# Refining a nanobody against a Malassezia Cx9C protein

The target is the IMS import disulfide relay-system CHCH-CHCH-like Cx9C domain-containing protein from Malassezia.

Target sequence: MENAMETVGRNCATEMANFERCIVANKGDGSKCAEAQQALGQCAARAVPLLQAVKEQCGPAIRAYDSCMQRNAQKSDDELTEACTPMLRELWACTERVKAETSS

Starting nanobody, numbered sequentially along the chain: EVQLVESGGGLVQPGGSLRLSCAASGFTGRAYIDAWFRQAPGKEREGVSGIYGGGDVTYYADSVKGRFTISSDNAKNTVYLQMNSLRPEDTAVYYCARAPLSPVLPFLPFEYAYWGKGTLVTVSS

All structures and effects described here come from computation, not experiment.

## Design 1

Y52F + F107H + F110K reduces predicted binding. The complex cannot be modelled reliably, so only the old contacts offer clues. Binder Phe110 sits against target Val8, Leu40, Ala44 and Leu51, a nonpolar patch that probably suits lysine poorly, though the other substitutions may also contribute.

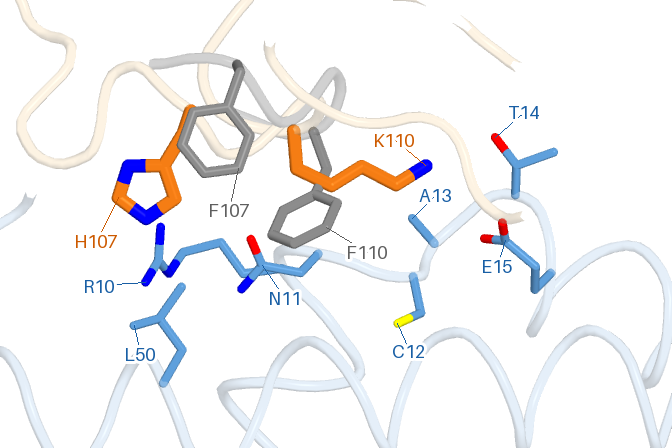
F110K and F107H with target residues Arg10 to Glu15 and Leu50, showing old side chains in gray, new ones in orange and the target in blue. Only one of the repeated predictions is pictured each time, with dashes for its possible hydrogen bonds; the text follows the consensus of the predictions, so the two can differ.

## Design 2

With A31T + V57L + P106V, predicted binding is essentially unchanged. The longer Leu57 in CDR2 adds target Thr85 and Leu88 to its contacts with Arg89 and Trp92, but binder Asp56 loses target Thr85 and binder Phe110 loses target Leu51. Gains and losses may cancel, and the starting nanobody remains the running best.

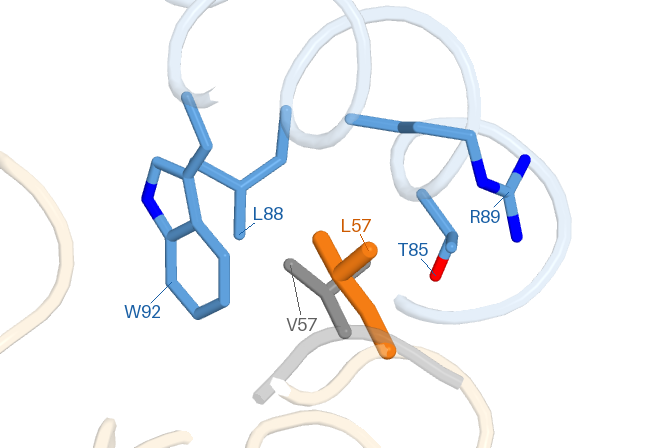
V57L with target Thr85, Leu88, Arg89 and Trp92.

## Design 3

I33V + G55L + L108F improves predicted binding and becomes the running best. In CDR3, the larger Phe108 keeps target Met5 and also reaches Ala4 and Leu51, while binder Leu55 gains target Thr81. This added nonpolar packing plausibly outweighs the contacts lost at binder positions 33, 56 and 106.

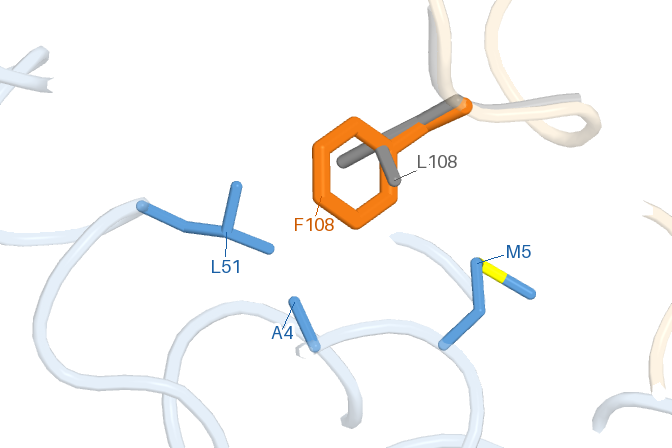
L108F with target Ala4, Met5 and Leu51.

## Design 4

R30T + V57Q + F110Y is expected to hurt badly. Arg30 in CDR1 forms a salt bridge with target Asp77 and hydrogen bonds to the backbone of Ala73 and Lys75, whereas the short, neutral threonine only grazes Ala73. Binder Tyr110 keeps the phenylalanine's contacts and Gln57 still meets target Trp92, leaving the arginine as the clearest loss.

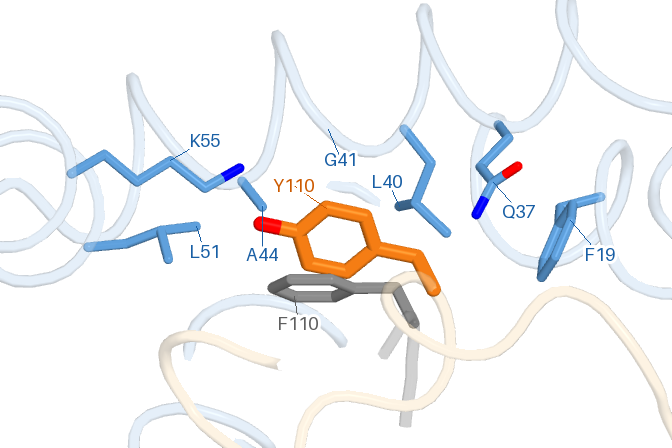
F110Y with target Gln37, Leu40, Gly41, Ala44 and Leu51.

## Design 5

Predicted binding falls sharply with R30L + L101R + S102N, and no dependable arrangement emerges. Leucine cannot supply binder Arg30's charge or side-chain hydrogen bonds, and Arg101 introduces a charge where leucine lay against target Met69. Either could be costly.

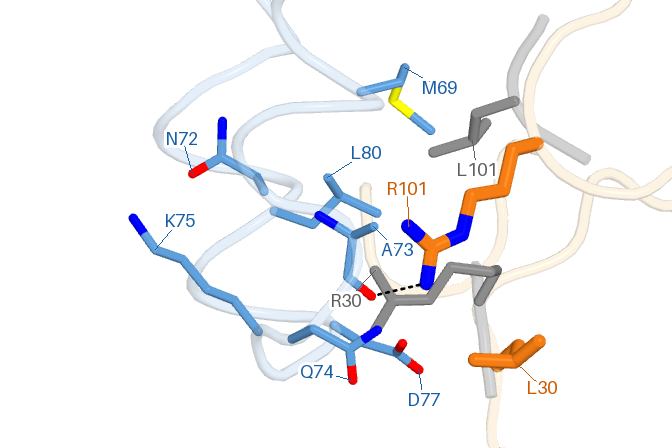
R30L and L101R with target Met69, Ala73, Lys75 and Asp77.

## Design 6

R30K + G53S + L105R greatly reduces predicted binding, leaving the nanobody's placement uncertain. Lysine keeps the charge at binder position 30 but lacks arginine's broad hydrogen-bonding group. Meanwhile, binder Arg105 replaces a leucine lying on target Leu51 and Val54, probably poor surroundings for a charge.

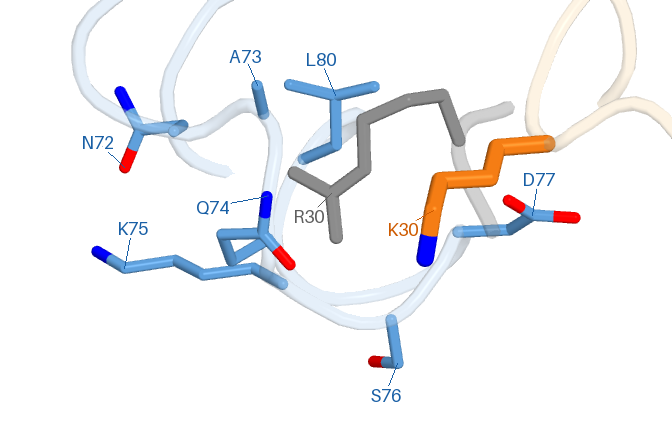
R30K with target Ala73, Lys75, Asp77 and Leu80.

## Design 7

A31G + L55N + D56Y is expected to hurt considerably, and yields no trustworthy complex. Of the original binder residues, only Leu55 has a steady partner, target Thr81. A polar asparagine may forfeit that packing, although added flexibility at 31 or bulk at 56 could also matter.

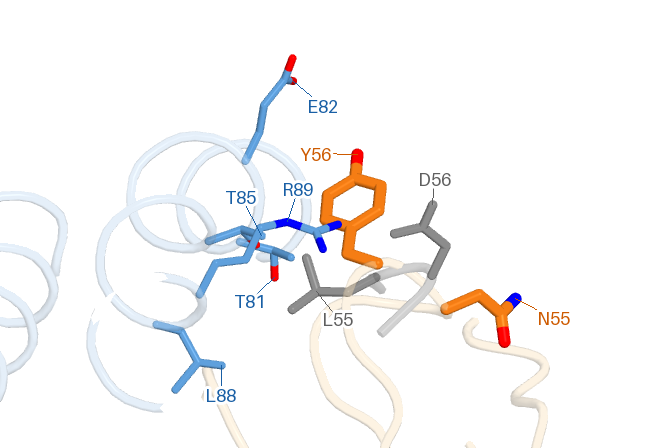
L55N and D56Y with target Thr81, Thr85, Leu88 and Arg89.

## Design 8

For G29R + G54Y + F110V, predicted binding is much reduced and the binding mode is unresolved. Valine is probably too small to cover target Leu40, Gly41, Ala44 and Leu51 as binder Phe110 does. Replacing glycines with bulky residues may also strain CDR1 and CDR2.

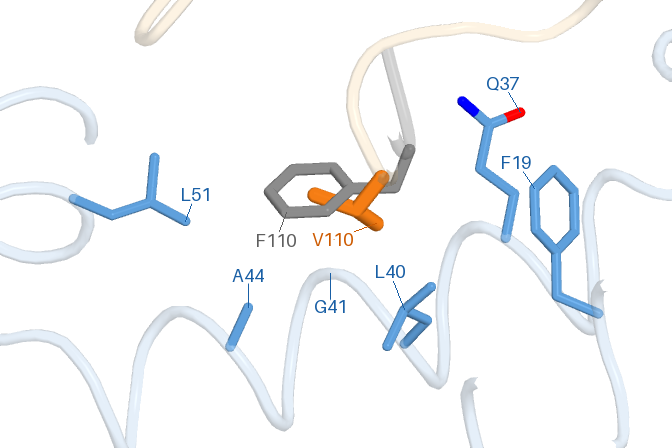
F110V with target Leu40, Gly41, Ala44 and Leu51.

## Design 9

Y52F + L55I + S102Y strongly reduces predicted binding, with no reliable model of the complex. The CDR2 substitutions look mild, removing a hydroxyl from the residue contacting target Leu88 and moving a branch beside Thr81. Binder Tyr102 adds bulk near target Tyr65, but the contacts do not identify a cause.

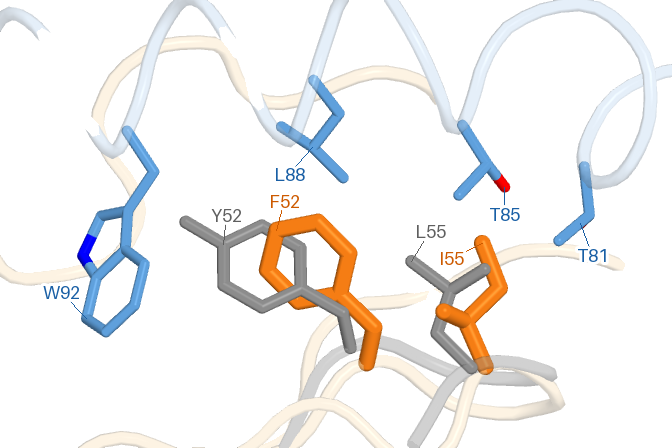
L55I and Y52F, overlaid on the earlier design's pose, with target Thr81, Thr85, Leu88 and Trp92.

## Design 10

R30S + L101K + S102F is expected to hurt. CDR3 does make new contacts: Lys101 trades packing on target Met69 for a salt bridge with Asp66, and Phe102 meets target Tyr65, Leu88 and Trp92. Binder Ser30, however, offers only a hydrogen bond to target Asp77, and the gains apparently cannot replace arginine's network.

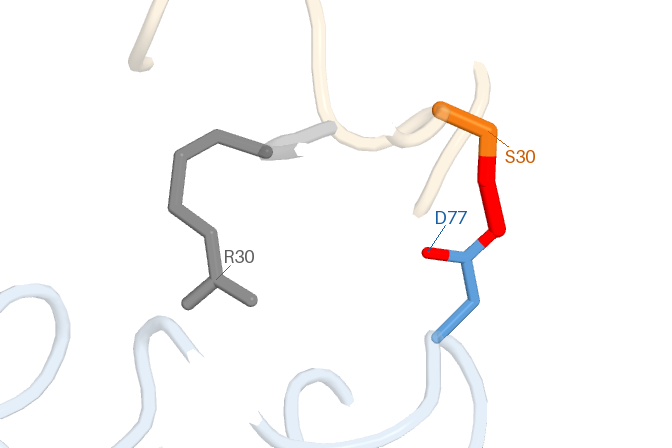
R30S with target Asp77, the old binder overlaid on the new pose.

## Design 11

Predicted binding drops steeply with L105I + F107N + Y112W, and the nanobody cannot be placed with confidence. Isoleucine may fit target Leu51 and Val54 less well than binder Leu105 does. Binder Phe107 and Tyr112 have little target contact, so any effect there might come through the shape of CDR3.

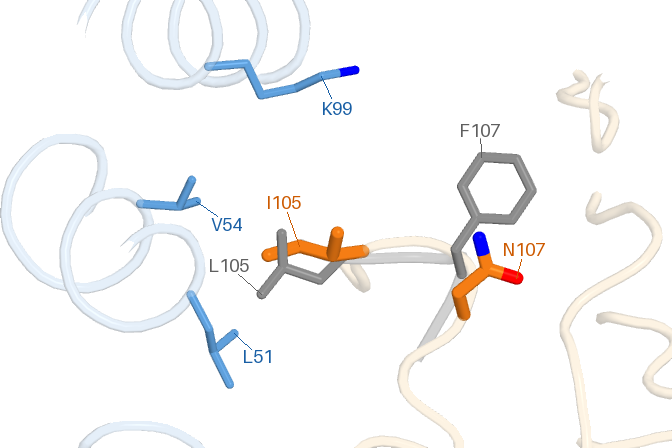
L105I and F107N with target Leu51, Val54 and Lys99.

## Design 12

G53S + S102N + L105F is expected to help, and joins the earlier gains in the running best. Binder Phe105 keeps target Leu51 and Val54 and extends to Lys55. Binder Asn102 rests against target Tyr65 and Asp66, hydrogen-bonding to the latter, while binder Tyr32 gains target Tyr65 and Met69.

G53S and S102N appeared in designs 6 and 5, respectively, which suggests that their companion substitutions drove those losses.

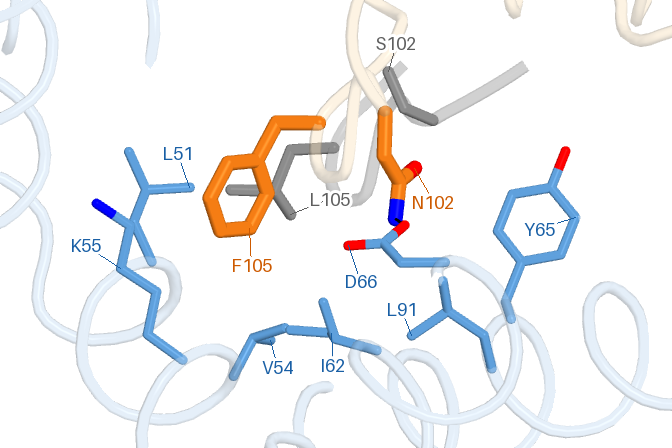
S102N and L105F with target Leu51, Val54, Lys55, Tyr65 and Asp66.

## Design 13

Y52N + V57I + F110G causes a large reduction in predicted binding. Binder Gly110 retains the backbone hydrogen bond to target Gln37 but has no side chain to cover Leu40, Gly41 and Ala44. Binder Asn52 loses target Trp92 and only brushes Leu88. The nanobody shifts, probably because both aromatic supports are gone, and its Arg30 loses the salt bridge to target Asp77.

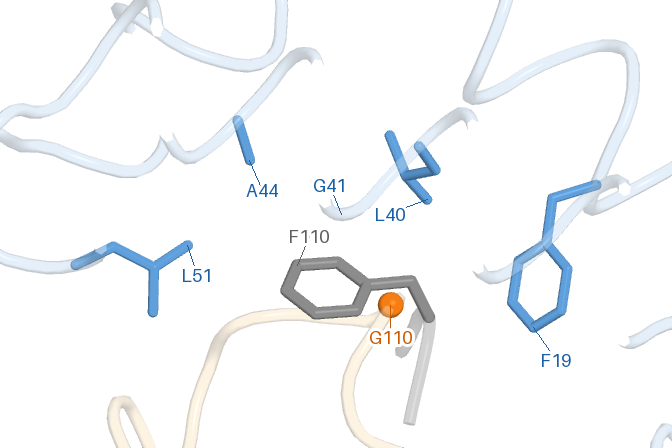
F110G with target Leu40, Gly41, Ala44 and Leu51.

## Design 14

Y52I + F105M + F108E is expected to hurt severely, and gives no convincing complex. Each substitution removes an aromatic ring from the interface. Binder Glu108 looks especially ill suited, bringing a charge to a site that faces nonpolar target Met5 and Leu51.

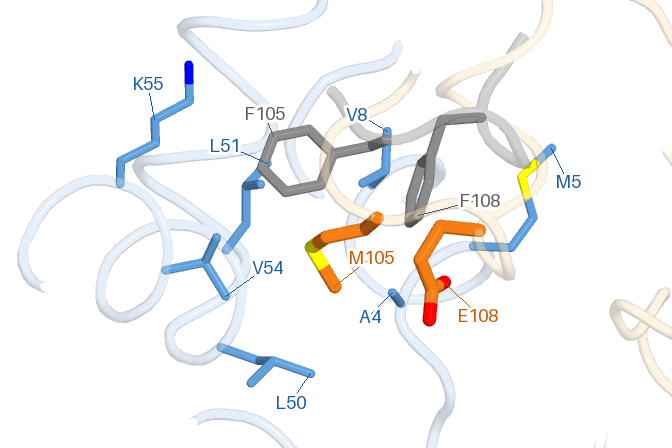
F105M and F108E with target Met5, Leu51, Val54 and Lys55.

## Design 15

With Y52V + V104I + F105L, predicted binding is far weaker and the orientation is uncertain. Leucine served at binder position 105 in earlier running bests, so the reversion seems an incomplete explanation. Valine likely cannot span target Leu88 and Trp92 as binder Tyr52 does, and binder Ile104 might crowd target Ile62.

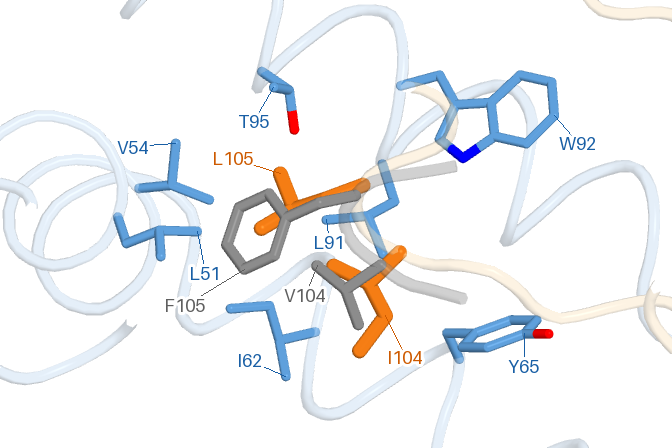
F105L and V104I with target Leu51, Val54 and Ile62.

## Design 16

G29S + A99S + P100D improves predicted binding and is carried forward. None of these binder positions steadily touches the target before or after, so contacts do not explain the gain. An indirect effect on CDR1 or CDR3 conformation is possible.

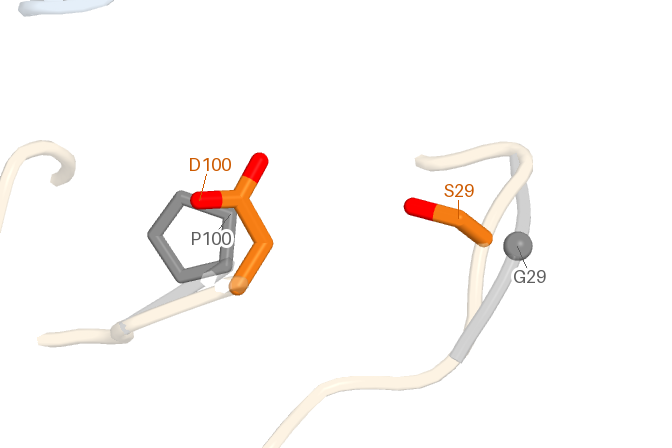
G29S and P100D, with no target residue close enough to draw.

## The overall best design

Design 16 is the overall best, combining its substitutions with those of designs 3 and 12. Its interface is modelled with confidence, and predicted binding is greatly improved over the start.

Final sequence: EVQLVESGGGLVQPGGSLRLSCAASGFTSRAYVDAWFRQAPGKEREGVSGIYSGLDVTYYADSVKGRFTISSDNAKNTVYLQMNSLRPEDTAVYYCARSDLNPVFPFFPFEYAYWGKGTLVTVSS

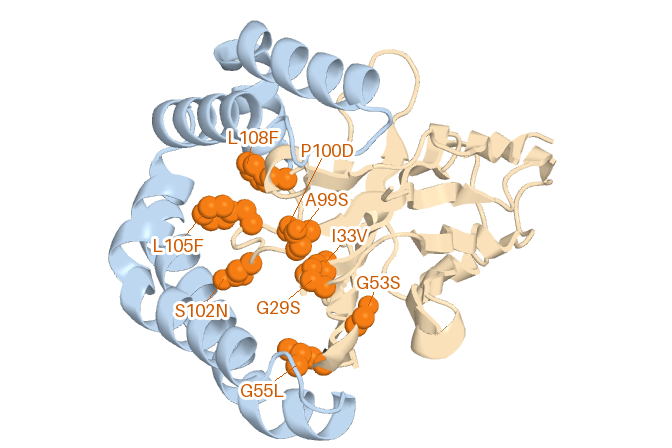
The final complex, with the target pale blue, the binder pale orange and side chains that differ from the start as orange spheres.

## What this target wants from a binder

The predictions favor broad nonpolar packing on the target's helices. In CDR3, that means phenylalanines at 105 against target Leu51, Val54 and Lys55, at 108 against Ala4, Met5 and Leu51, and at 110 against Leu40, Gly41, Ala44 and Leu51. In CDR2, it means Tyr52 and Val57 on target Leu88 and Trp92, with Leu55 against Tyr65, Leu80 and Leu88. Binder Tyr32 adds a ring against target Tyr65 and Met69.

The favored polar contacts involve the target's acidic residues: a long, positive arginine at binder position 30 for Asp77, and a hydrogen-bonding asparagine at 102 for Asp66. Binder Ala113 and Trp115 also make backbone hydrogen bonds to target Gly30 and Gly28.

The predictions argue against putting charges at binder positions 105, 108 and 110, and against replacing Arg30, Tyr52 or Phe110, even conservatively. Because substitutions always came in groups, these preferences are inferences from recurring patterns.